The binder covers a surface of a Parabacteroides thioredoxin-like fold domain-containing protein where exposed strand edges and neighbouring helices frame a hydrophobic patch with a charged rim.

Target sequence: MEDSTRCTVIIFSASWCQPCHKQLPVQKEIYQKLKDKVDFVTISIDEKKTIKQWQEFVKKEELPWRSLLAYQDIAGVRGKYYVPHIPHILLVYPDGNFEPFNLWEENEINKLYALTGN

Starting minibinder: QVLARYRNKNSGQLFQLVRRKVRGRLRRVVVDERGRIIDSFLLLDAKTGRVVILVAINGRIALLEEEN

Every structure and every effect on binding here is computed, not measured. Each round edits the incumbent, the best design so far.

Problem: What happens when F41N, L42Q and L43I alter three consecutive residues in binder strand 4?

Solution: The design ranks far worse. Binder Phe41 lies against five target residues from Asp73 to Tyr81, whereas asparagine packs only against Val77 and hydrogen bonds to Lys80 and Tyr81. Positions 42 and 43 lose the target's Gln72 and Ile43, respectively. The combined loss of packing may be responsible, but no edit can be singled out.

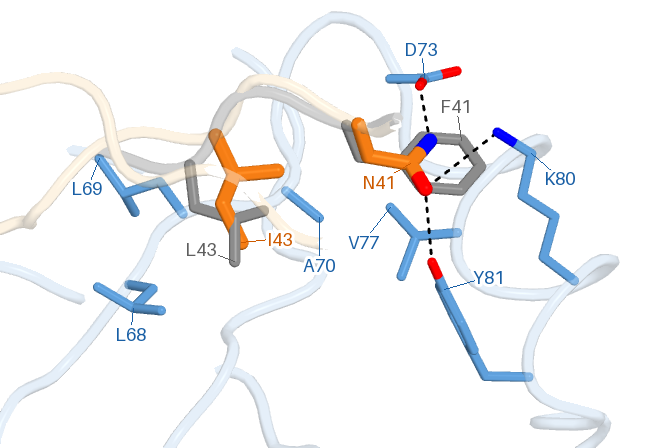
F41N and L43I, with old side chains gray and new ones orange, beside target residues in blue, including Leu68, Val77, Lys80 and Tyr81. Each close-up shows one of several predicted models, with close polar atoms joined by dashes; some don't hold up in repeat predictions, and the text doesn't count them.

Problem: How do L43M in strand 4 and V55L in strand 5 fare?

Solution: They are predicted to be harmless, and the incumbent stays. Flexible methionine keeps leucine's hydrophobic partners and also reaches target Val77, while the backbone of binder Leu55 hydrogen bonds to target Tyr81. These additions bring no evident advantage.

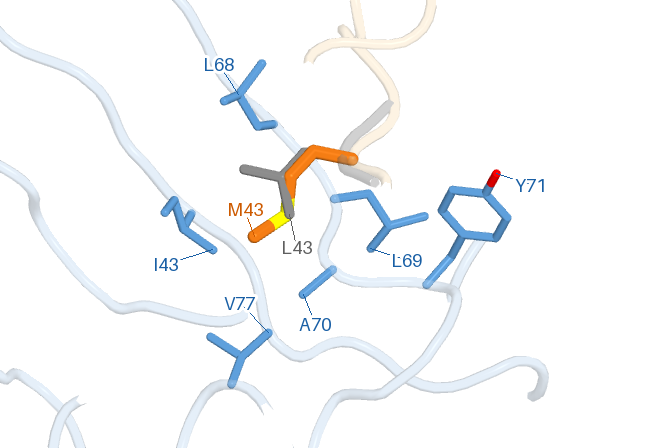
L43M among target Ile43, Leu68, Leu69, Ala70 and Val77.

Problem: Do the loop edits A46S and E65Q matter?

Solution: The ranking is about the same. Serine retains alanine's place against target Trp54, Val58 and Ser67, adding a hydrogen bond to the Ser67 backbone. Glutamine gives up a salt bridge to target Arg66. Either both effects are small or they cancel.

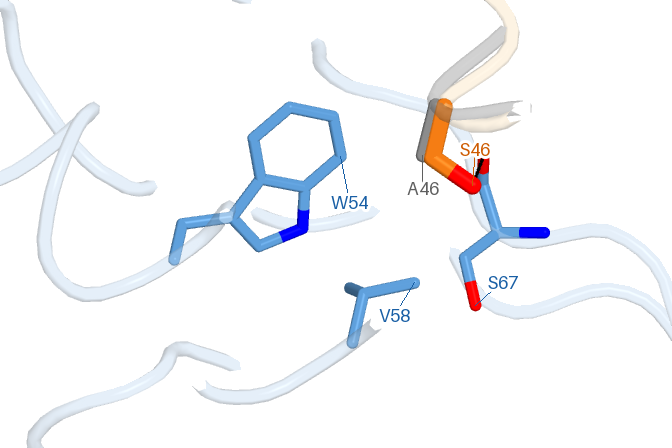
A46S beside target Trp54, Val58 and Ser67.

Problem: What if L43M is paired with its strand neighbour L42F?

Solution: The pair is predicted to be tolerated, without gain. Phenylalanine spans target Tyr71 and Gln72, where leucine meets only Gln72, and methionine again reaches target Val77. Elsewhere, binder Asn10 leaves target Pro94.

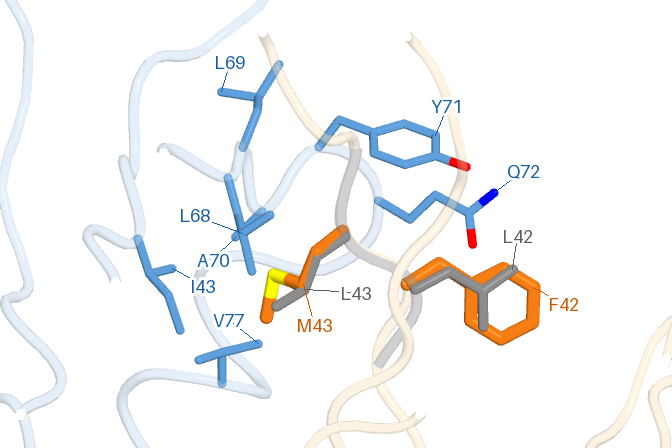
L42F and L43M with target Leu68, Tyr71, Gln72 and Val77.

Problem: What follows from L44V and D45Q in strand 4, with G59I in a loop?

Solution: The modelled interaction gets much weaker. Valine keeps the backbone hydrogen bond to target Leu69 but loses Tyr71, and neutral glutamine cannot form aspartate's salt bridge to target Arg66. Binder Arg60 also loses its bonds to target Asp95, perhaps because replacing the adjacent glycine strains the loop.

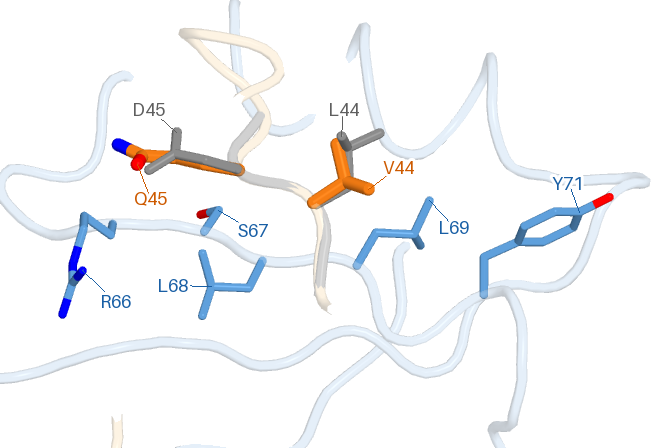
L44V and D45Q along target Arg66, Leu68, Leu69 and Tyr71.

Problem: How does the binder respond to L42P in strand 4 and E65V in a loop?

Solution: Its rank hardly moves. Proline often disrupts strands, but here it rests against target Tyr71 and Gln72. Valine removes the salt bridge from binder Glu65 to target Arg66, a second hint that this pairing is dispensable.

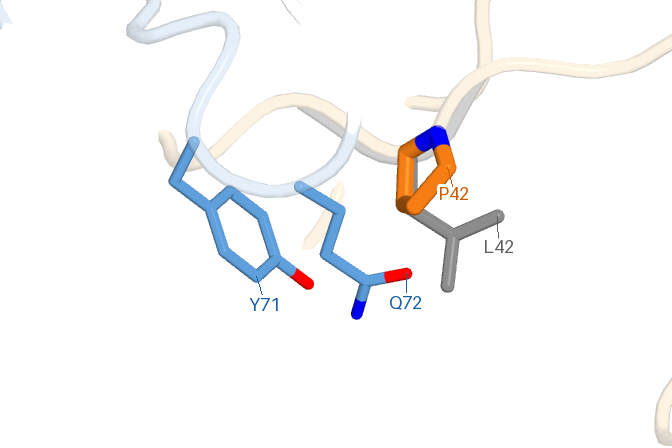
L42P next to target Tyr71 and Gln72.

Problem: What do L43A in strand 4 and I61M in strand 6 do?

Solution: Predicted binding is essentially unchanged, so the starting design remains the incumbent. Alanine retains only target Leu68, but binder Leu54 picks up target Ile43 and Val77, possibly compensating. Methionine preserves isoleucine's contacts with target Tyr81, Val92, Gly96 and Phe98 and adds Ile10.

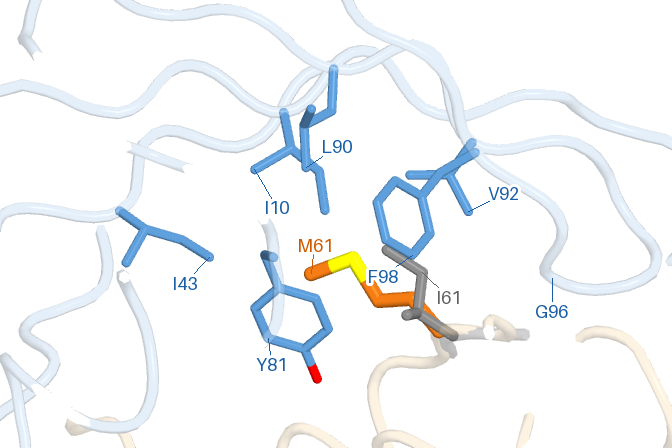
I61M among target Ile10, Tyr81, Val92 and Phe98.

Problem: Where do A46Q in a loop and A56K in strand 5 lead?

Solution: Together they are predicted to strengthen binding, and both are carried forward. Glutamine hydrogen bonds to target Trp54 and Ser67 and extends to Gln55 and Leu69. Lysine bonds to the backbone of target Lys80 and lays its long chain against Tyr81 and Phe98. Either edit may help by reaching surface that alanine cannot.

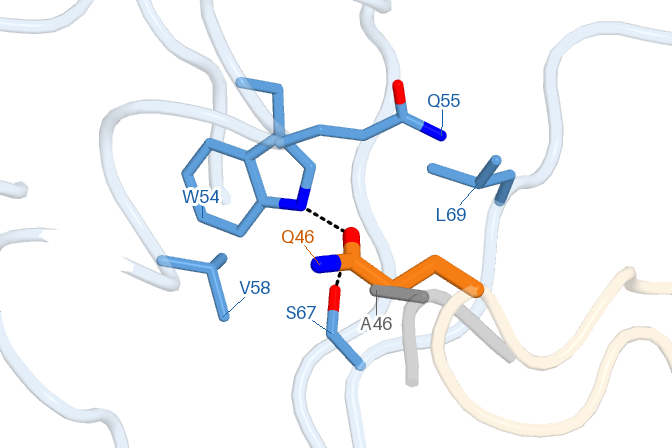
A46Q with target Trp54, Gln55, Val58, Ser67 and Leu69.

Problem: What about two tryptophans, L44W in strand 4 and I61W in strand 6?

Solution: They are predicted to be very damaging. Binder Trp44 keeps target Leu69 and adds Tyr71. Binder Trp61, however, loses target Tyr81, Val92, Phe98 and the backbone bond to Gly96, touching Lys80 instead. Its ring is probably too large for a site that accepts isoleucine or methionine.

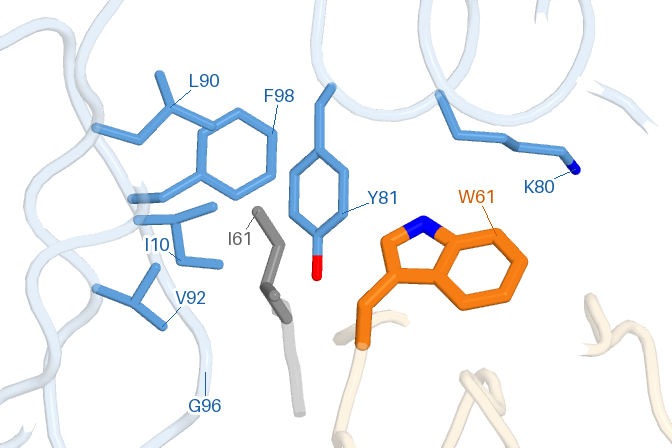
I61W with target Lys80, Tyr81, Val92, Gly96 and Phe98.

Problem: How do F41S and L44T, both in strand 4, compare with the incumbent?

Solution: The design ranks better and becomes the incumbent. Threonine keeps the backbone bond to target Leu69 and adds a hydrogen bond to Gln72. Serine surrenders most of phenylalanine's packing, but the backbones of binder Ser40 and Leu54 now bond to target Lys80 and Tyr81, respectively. A small residue may let these strands settle against the target helix.

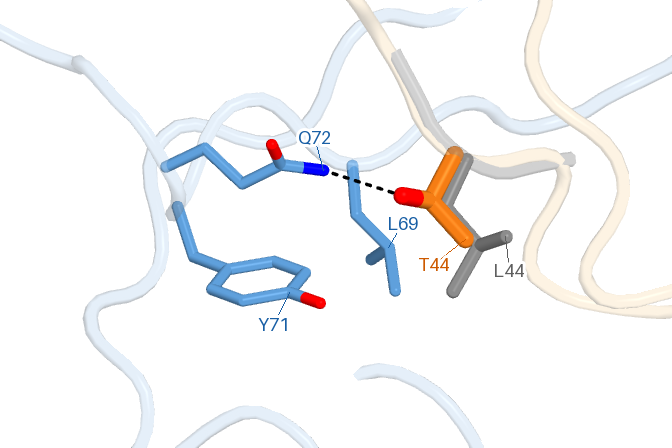
L44T beside target Leu69, Tyr71 and Gln72.

Problem: What is the effect of D39T and S40T, where a loop enters strand 4?

Solution: They are predicted to weaken binding. Binder Asp39 forms a salt bridge with target Lys80, and the binder's Ser40 backbone bonds to the same lysine. The threonines lose both links, suggesting that this positive charge is worth engaging.

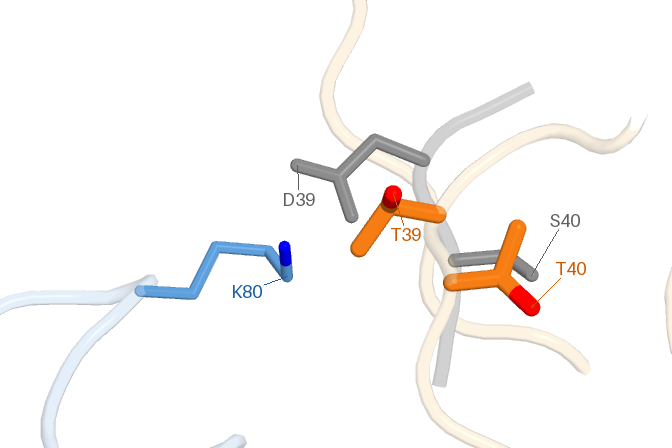
D39T and S40T near target Lys80.

Problem: How do L54R in strand 5 and R60T in strand 6 turn out?

Solution: The variant ranks far worse. Binder Arg54 still contacts target Tyr81 but brings a positive charge close to target Lys80. Short, neutral threonine loses the salt bridge and hydrogen bond to target Asp95. Repulsion and lost attraction could both contribute.

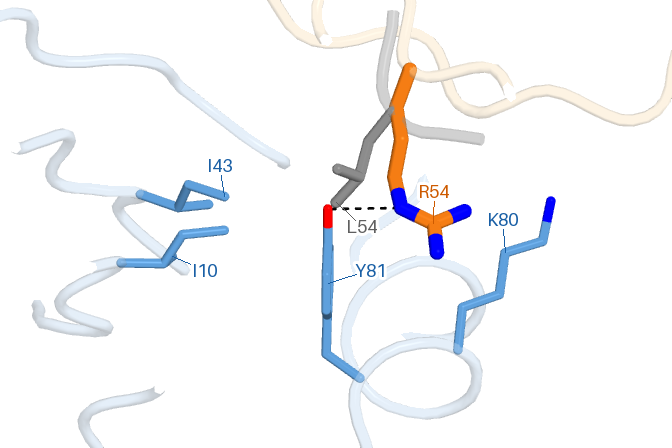
L54R with target Ile10, Ile43, Lys80 and Tyr81.

Problem: What comes of D39P in the loop and T44R in strand 4?

Solution: The modelled interaction gets weaker. Proline removes the salt bridge to target Lys80, while arginine keeps the backbone bond to target Leu69 but drops the hydrogen bond to Gln72. Both replacements of binder Asp39 accompany a decline, although neither is tested alone.

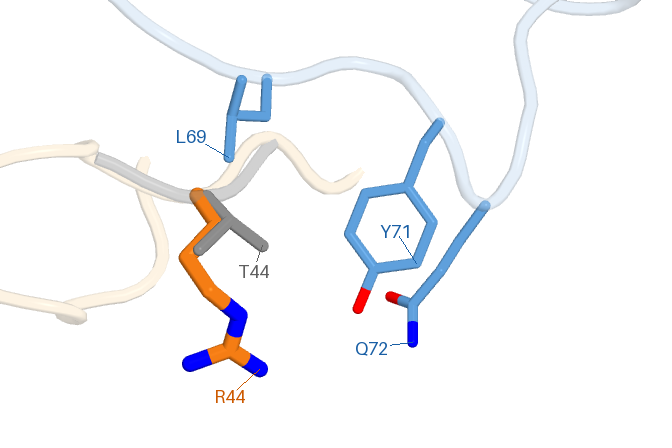
T44R near target Leu69, Tyr71 and Gln72.

Problem: What results from the loop edits Q46V and E67I, with I53P in strand 5?

Solution: The combination is predicted to be advantageous, and all three join the incumbent. Valine keeps glutamine's contacts with target Gln55, Ser67 and Leu69, while binder positions 53 and 67 have no lasting contact before or after. Binder Ser41 gains a hydrogen bond to target Tyr81, but other polar links disappear, so the contacts do not clearly explain the gain.

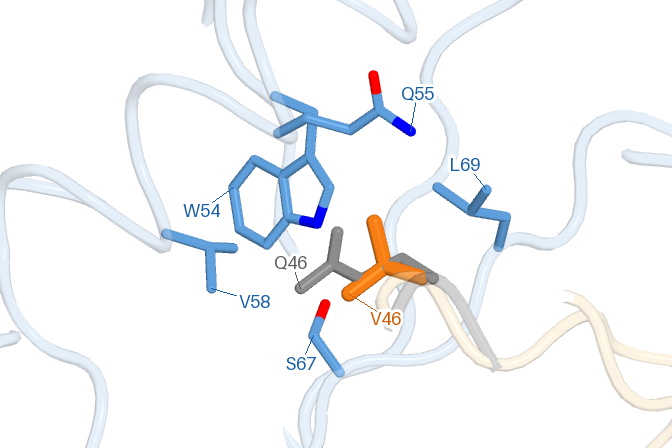
Q46V with target Trp54, Gln55, Ser67 and Leu69.

Problem: How do two lysines, L54K in strand 5 and R60K in strand 6, perform?

Solution: They are predicted to be very harmful. Binder Lys60 keeps the salt bridge to target Asp95 but lacks arginine's hydrogen bond to its backbone. Binder Lys54 still touches target Tyr81, yet binder positions 54 and 41 both lose their hydrogen bonds to it. Charge may be unwelcome at 54, or insufficient by itself at 60.

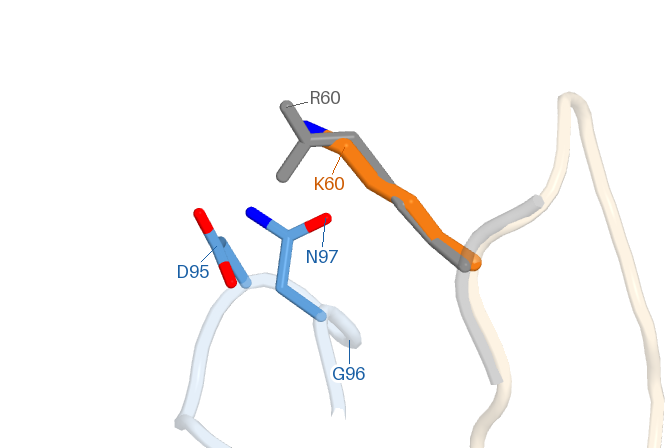
R60K beside target Asp95, Gly96 and Asn97.

Problem: What happens with V55E in strand 5, G59A in the loop and I61M in strand 6?

Solution: The design ranks far worse, and the binder shifts on the target. Position 61 loses its hydrophobic partners and its backbone bond to target Gly96, merely grazing Arg66. Since I61M is tolerated in an earlier background, suspicion falls on the new charge or the lost glycine, though both sites have little direct contact.

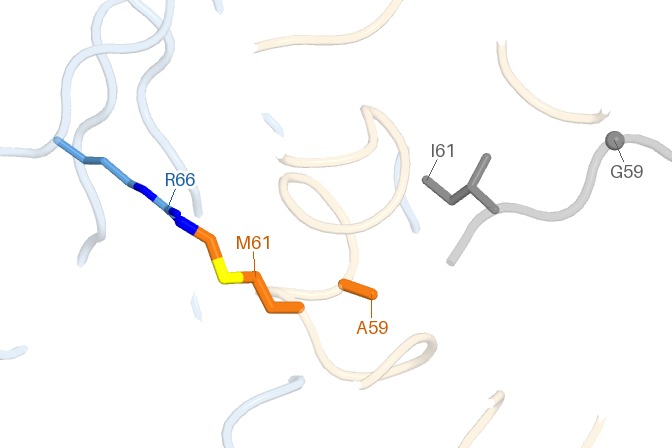
I61M and G59A with target Arg66, the old binder overlaid on the new pose.

The best design comes from round 14 and ranks far better than the start, from which it differs by F41S, L44T, A46V, I53P, A56K and E67I.

Final sequence: QVLARYRNKNSGQLFQLVRRKVRGRLRRVVVDERGRIIDSSLLTDVKTGRVVPLVKINGRIALLEEIN

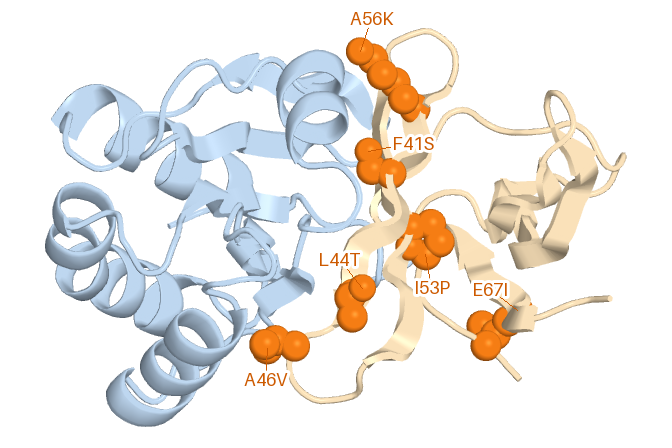
The final complex, with the target pale blue, the binder pale orange and side chains that differ from the start as orange spheres.

The predictions favor a binder whose backbone pairs with target Leu69, Ser67 and Gly96 through positions 44, 46 and 61. Between these anchors, they favor medium-sized hydrophobic side chains at binder positions 54 and 61, against target Tyr81. Positions 42, 43 and 65 are more forgiving.

Around the rim, the favored binder offers Asp39 and Lys56 to the charge and backbone of target Lys80, respectively, and Arg60 to target Asp95. Small hydroxyl side chains at binder positions 41 and 44 meet target Tyr81 and Gln72, and valine suits position 46. Because the edits come in groups, individual preferences remain inferences, but the predictions argue against positive charge at 54, tryptophan at 61, and replacing the binder's Asp39, Gly59 or Arg60.